User: The target is a DUF3244 domain-containing protein from Prevotella.

Target sequence: MEKKPQVSISVDKNGVATFKFTDLEANCIVNEFRPSVKTNDGEIAIVLIPYTPDPTMEADCYCRYDVSFKLSNVPSGKYCMKIYESDYYGKYDTTHPSYEGLVLFAPNKTFEFDL

Starting minibinder: VEVRRYKPYEGPASYLIGKAISVIRRIKSVLRKLRKNPGDPELKAELARYIKEFRELRKELLKYGESRVLRHIERHLRALFYLYYGFDYDFEKQ

Predicted starting complex, target first:
Amino acid sequence: MEKKPQVSISVDKNGVATFKFTDLEANCIVNEFRPSVKTNDGEIAIVLIPYTPDPTMEADCYCRYDVSFKLSNVPSGKYCMKIYESDYYGKYDTTHPSYEGLVLFAPNKTFEFDL
Amino acid sequence: VEVRRYKPYEGPASYLIGKAISVIRRIKSVLRKLRKNPGDPELKAELARYIKEFRELRKELLKYGESRVLRHIERHLRALFYLYYGFDYDFEKQ
């Protein structure tokens, strides 16, 4: 059975969203992820940027990572959310997101899905 | 941002993943040499052999349904081509 990363988004009573990624694949040299978030007229785009000090050097293996971050200041409402996974330079294919779906950002909402 | 690393990937194609990374290291080495000697026909032939080897490994990895790890690997390989050659290599065209 193929194991896919999972995403959990929990919006608290104050409208702050906590994003949790479980079992995200990345090369074992990665020690940080740098999320880039853009909000735009009904759209939320998240780019997960893996970080390593020397992006030309990879380990012989891939590892699974748990990644979390918080997002605030997103007005309540319906959004088309897209999640992209980039290379070490932040480059990604805009036509093939890892996830695309409609979400309702509102206090006390929780969403879960696979990448 | 909180990040916790787990153990190495345990997918059924882990051996093939390791081989693909090894081929990419060889490609990186040849690309670095070609940057210094762009017209070297032996380096170009060596690169072509490694690209062919990567394509065969890509086909095998897809048979196991390892599309997510393969996409990560391909992103890295494309970045190496861009860094050393200044163009975006498309591994899906043959």

Model: Every structure and outcome here is a prediction, and none rests on a binding measurement.

User: Binder Arg5, on the first strand, hydrogen-bonds to the target's Cys28 backbone and lies against Cys63 and Tyr65. What does Arg5 to Lys do?

Model: The mutant scores level with the start, which remains the working design. Lysine only grazes target Arg64 and Tyr65, so the lost contacts seem dispensable here.

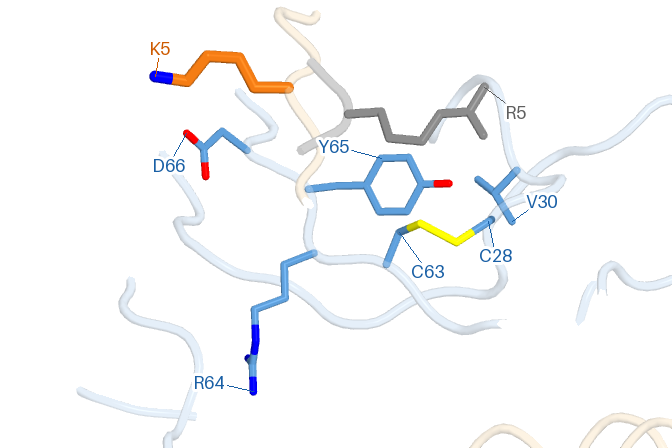
Arg5 to Lys near target Cys28, Cys63 and Tyr65, with the old side chain gray, the new one orange and target residues blue. These views use one predicted model apiece and draw its polar contacts as dashes; only those that persist from model to model count as bonds in the text.

User: What about Val1 to Pro, Arg5 to Ile and Arg75 to Tyr together? Val1 touches target Pro35, while Arg75, on helix 3, lies along Glu85 to Asp87 and bonds to the Glu85 backbone.

Model: This mutant is far less likely to bind, by the model, and has no reliable pose. Losing positive charge beside an acidic surface may hurt, but no single replacement can be blamed.

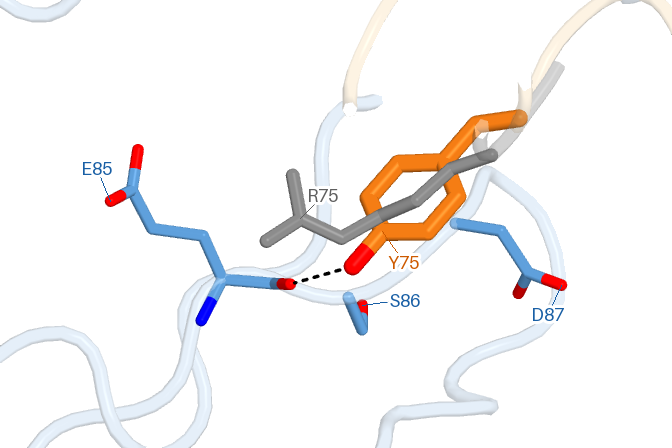
Arg75 to Tyr beside target Glu85, Ser86 and Asp87.

User: Binder Glu2 pairs with target Ser68, backbone to backbone. And Glu2 to Ile?

Model: It scores about the same. The hydrogen bond survives, as expected of a main-chain contact.

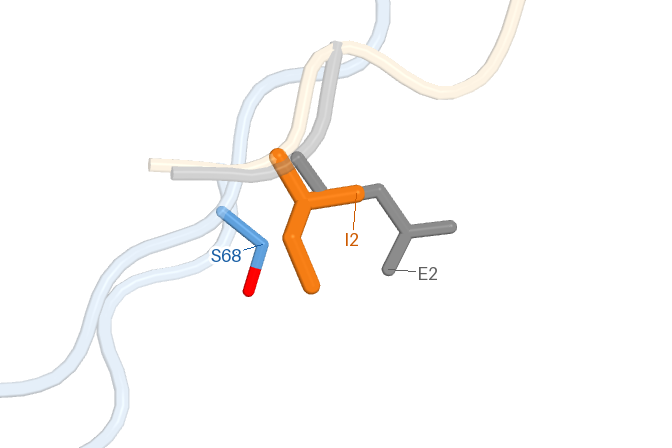
Glu2 to Ile beside target Ser68.

User: Arg68, on helix 3, forms salt bridges with target Glu25 and Glu85 and touches Pro5. How does Arg68 to Ser fare?

Model: It scores far below the working design, and the model cannot place it with confidence. Serine is short and neutral, so it presumably leaves both glutamates without their partner.

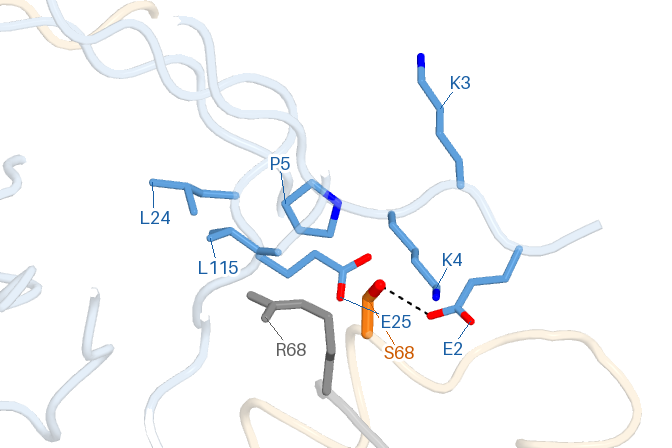
Arg68 to Ser near target Pro5 and Glu25.

User: Ile21, on helix 1, rests on target Ala59, Asp60 and Tyr62. What happens with Ile21 to Met?

Model: Predicted stability hardly moves. Methionine settles against target Glu58 and Asp60, apparently an even trade.

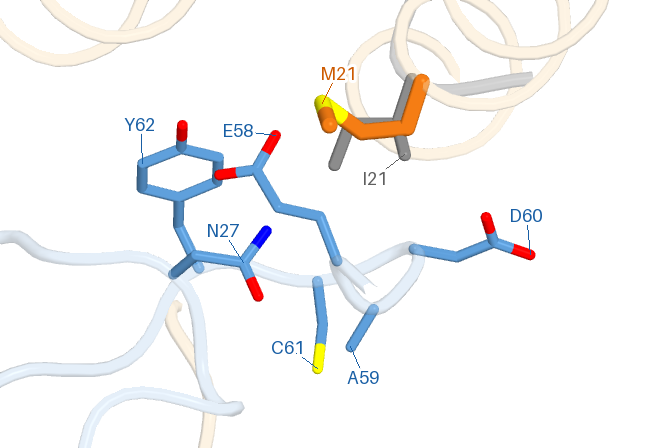
Ile21 to Met beside target Glu58, Ala59, Asp60 and Tyr62.

User: Back at the pairing with target Ser68, what about binder Glu2 to Met?

Model: The mutant is about as likely to bind, by the model. The backbone bond persists again, suggesting the side chain matters little.

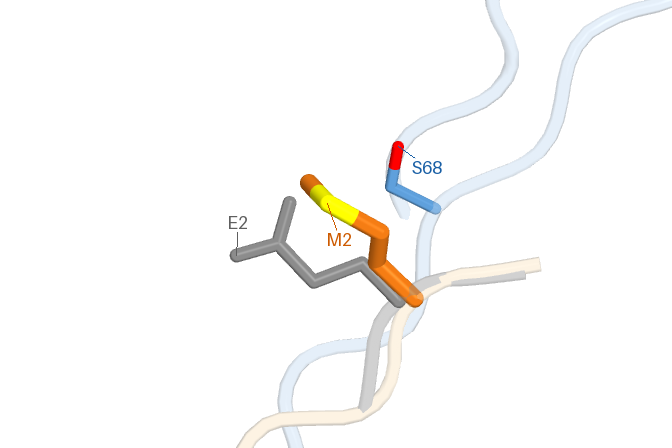
Glu2 to Met beside target Ser68.

User: Binder Arg4 pairs with the target's Asp66 backbone. What does Arg4 to Ala change?

Model: It scores on a par with the working design. Alanine touches target Tyr65, binder Arg5 takes over the Asp66 pairing, and binder Lys7 gains a salt bridge to target Asp23. The strand seems able to slide at little cost.

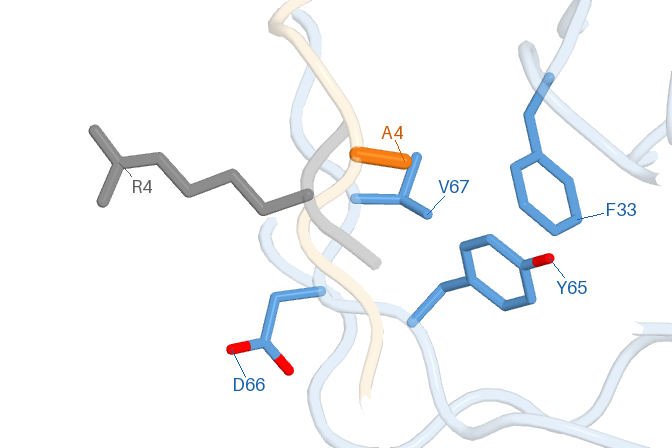
Arg4 to Ala near target Tyr65 and Asp66.

User: And Ile21 to Thr, at the contact with target Ala59, Asp60 and Tyr62?

Model: No real change in stability is predicted. Threonine hydrogen-bonds to Asp60, perhaps offsetting the packing it gives up.

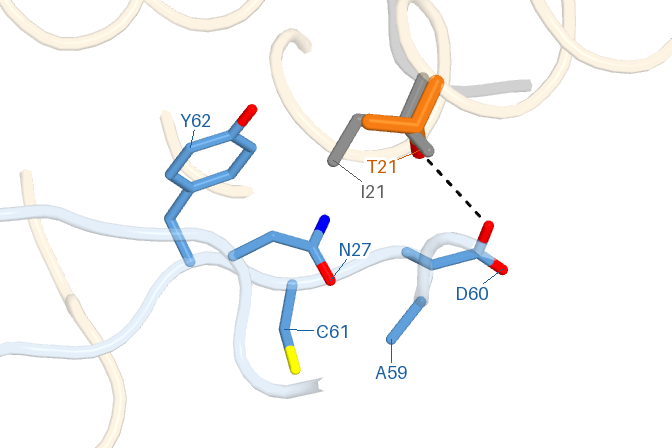
Ile21 to Thr beside target Ala59, Asp60 and Tyr62.

User: Binder Tyr6 pairs with the target's Arg64 backbone, lies against Arg64 and Asp66, and hydrogen-bonds to Asp66. What about Tyr6 to Arg?

Model: This replacement is predicted to stabilize the complex, and the mutant becomes the working design. Arg6 bonds to the target's Cys28 backbone and lies against Cys28, Cys63 and Tyr65, roughly where binder Arg5 was. The strand appears to shift by one residue, with Arg5 now pairing with target Asp66 and Lys7 with Arg64. That register may suit the target better, though the similar slide with Ala4 brought no gain.

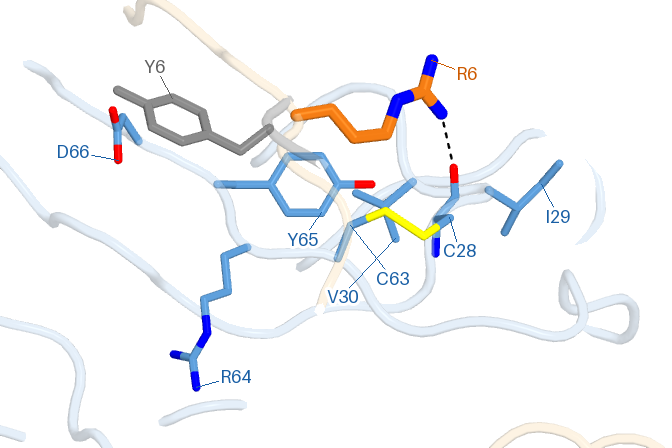
Tyr6 to Arg among target Cys28, Cys63, Arg64, Tyr65 and Asp66.

User: Binder Arg4 now bonds to the target's Asn31 backbone and touches Glu32. How does Arg4 to Met do?

Model: It scores below the working design and is dropped. Methionine pairs with target Asp66 and touches Ser68. Since alanine was tolerated earlier, arginine may matter here only in the shifted arrangement.

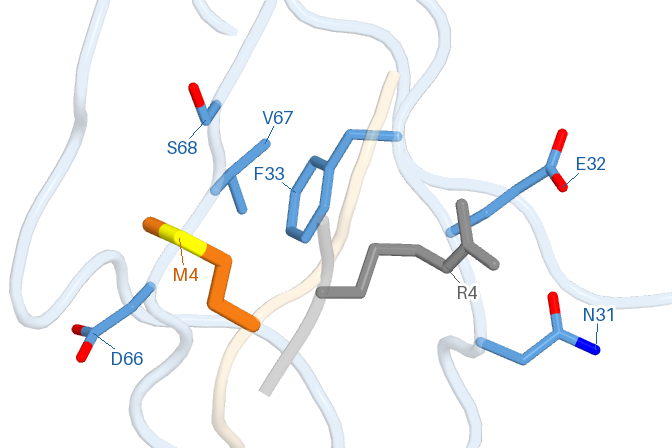
Arg4 to Met near target Asn31, Glu32, Asp66 and Ser68.

User: Lys28, on helix 1, hydrogen-bonds to target Thr56, including its backbone. What follows from Lys28 to Arg?

Model: The two score alike, so lysine stays. Arginine keeps those bonds and adds contact with target Met57; either long, positive side chain seems to serve.

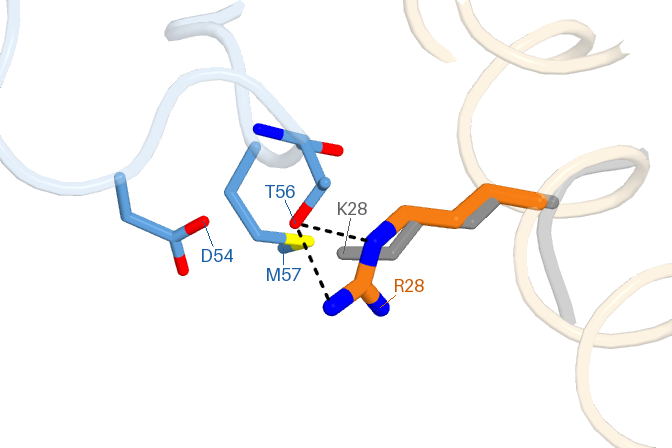
Lys28 to Arg beside target Thr56 and Met57.

User: Binder Arg5 now pairs with the target's Asp66 backbone. What about Arg5 to Gln?

Model: Binding becomes less likely, by the model. Glutamine only brushes target Arg64, Tyr65 and Asp66, and the pairing is lost. Positive charge may help hold the strand, which would fit the tolerance for lysine, although that was in the starting design.

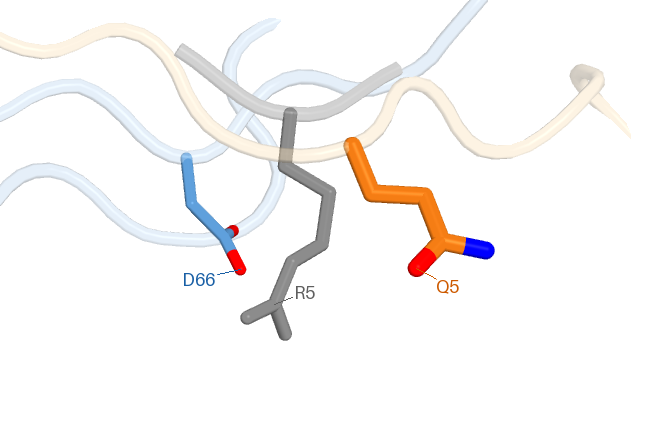
Arg5 to Gln beside target Asp66.

User: Val69, on helix 3, sits against target Glu25 and Tyr62. And Val69 to Ala?

Model: This is predicted to destabilize the complex severely, and no dependable pose emerges. Alanine is probably too small to fill the space beside the tyrosine ring.

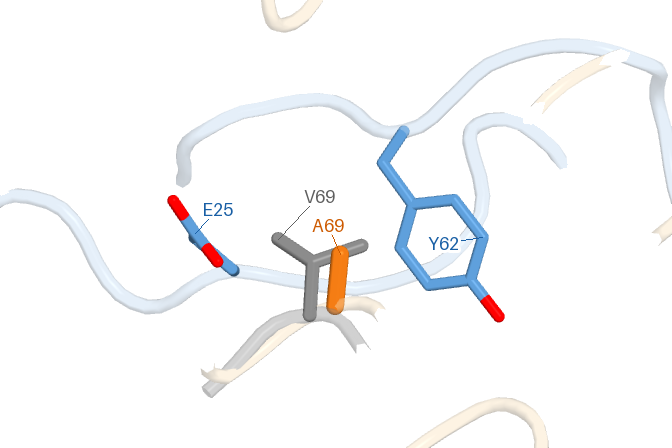
Val69 to Ala beside target Glu25 and Tyr62.

User: What if the binder takes Glu2 to Thr, Lys7 to Arg and Val69 to Ile? Glu2 now just skims the target around Ser68. Lys7 forms salt bridges with target Asp23 and Asp66 and pairs with Arg64, while Val69 touches Glu25 and Tyr62.

Model: The mutant scores above the working design and replaces it. Thr2 makes only light contact, Arg7 and Ile69 keep their predecessors' partners, and binder Arg75 regains contact with target Asp87. Fuller packing by isoleucine or arginine's broader charged group could help, but the contacts change too little to say, and no replacement is isolated.

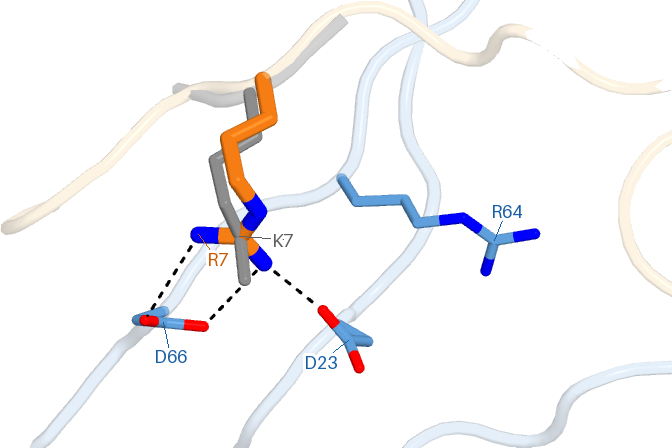
Lys7 to Arg beside target Asp23, Arg64 and Asp66.

User: Ala79, on helix 3, touches target Asp87 and Tyr89. What does Ala79 to Met do?

Model: The mutant is more likely to bind, by the model, and is carried forward. Methionine keeps both contacts and reaches target Pro55 and Tyr88. Its flexible, nonpolar chain plausibly fills space among these rings, outweighing the loss of binder His72's bond to the target's Glu25 backbone.

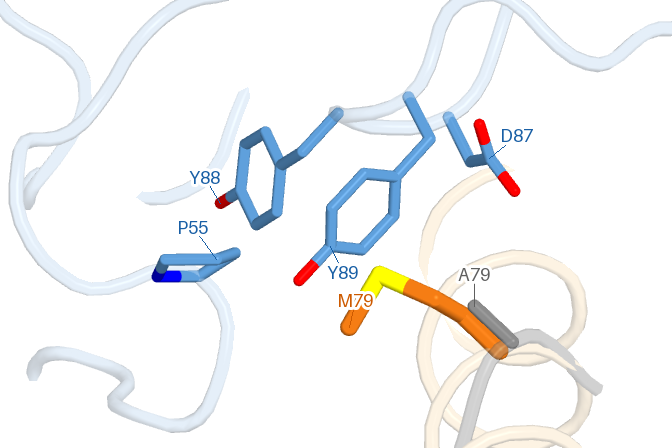
Ala79 to Met among target Pro55, Asp87, Tyr88 and Tyr89.

User: How about Tyr9 to Asn, His72 to Trp and Ile73 to Asp? Binder Tyr9 pairs with the target's Tyr62 backbone, His72 touches Glu25 and Glu85, and Ile73 rests on Tyr62.

Model: Together they score far below the working design. The pose shifts, Asn9 has no lasting contact, and Trp72 moves against target Ala26, Val30, Pro50, Tyr62 and Tyr88. Asp73 hydrogen-bonds to Tyr62 but sits near the like-charged Glu58. Repulsion, bulk and lost pairing could each contribute.

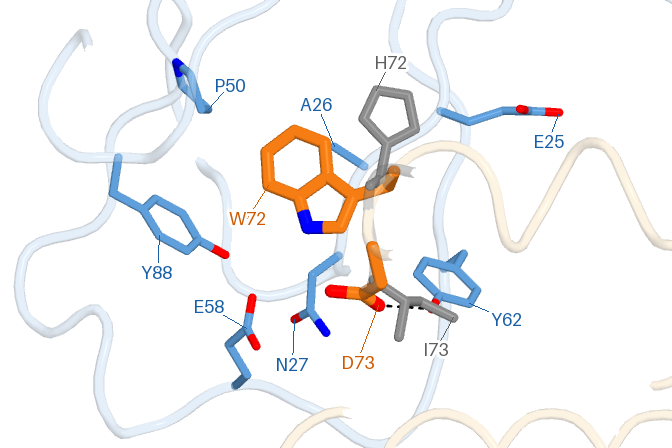
His72 to Trp and Ile73 to Asp near target Glu25, Glu58, Tyr62 and Tyr88.

User: And Arg7 to Ile, Arg25 to Gln and Arg68 to Ala? These form salt bridges with the target: Arg7 with Asp23 and Asp66, Arg25 on helix 1 with Glu58 and Asp60, and Arg68 with Glu25 and Glu85.

Model: The combination is predicted to destabilize the complex greatly. In a shifted pose, Ile7 grazes target Arg64, Gln25 hydrogen-bonds to Glu58, and Ala68 touches the target's Glu2. All those salt bridges vanish. Losing Arg68 might be enough, given the serine result, but the shares cannot be separated.

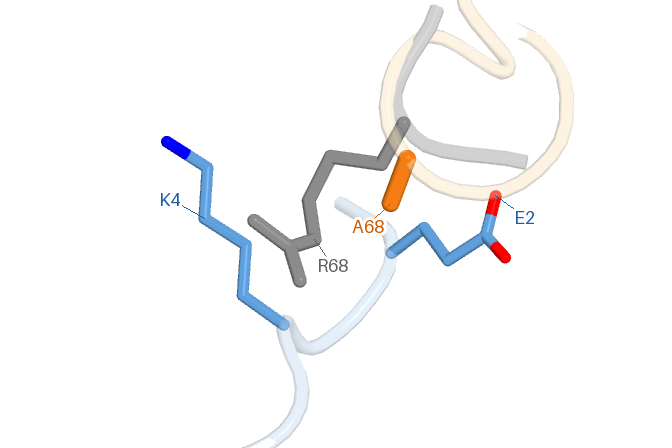
Arg68 to Ala near target Glu2 and Lys4, with the old binder laid onto the new pose.

User: Which design is best overall?

Model: The one combining Glu2 to Thr, Tyr6 to Arg, Lys7 to Arg, Val69 to Ile and Ala79 to Met. It scores far above the start, with a confidently predicted interface.

Final sequence: VTVRRRRPYEGPASYLIGKAISVIRRIKSVLRKLRKNPGDPELKAELARYIKEFRELRKELLKYGESRILRHIERHLRMLFYLYYGFDYDFEKQ

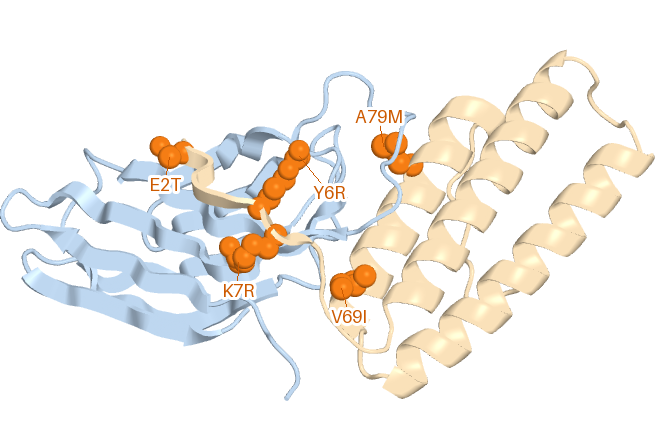
The final complex, with the target pale blue, the binder pale orange and side chains that differ from the start as orange spheres.

User: What does this target want from a binder?

Model: The predictions favor a strand that pairs with the target from Tyr62 to Ser68, with arginine at binder position 6 reaching the Cys28 backbone and, in that arrangement, arginines at 4 and 5.

They also favor positive side chains facing the target's acidic patches. The clearest case is Arg68, against target Glu25 and Glu85. Binder positions 7, 25 and 28 form salt bridges too, though their individual worth is untested.

For packing, they favor valine or isoleucine at binder position 69, against target Tyr62, and methionine at 79, among Pro55, Tyr88 and Tyr89. Binder positions 2 and 21 tolerate varied side chains.

The changes to avoid are shrinking position 69 and removing the charge at 68. Stripping several arginines at once, or combining bulk at 72 with an acid at 73, also looks risky, though that evidence comes only from mutants with several replacements.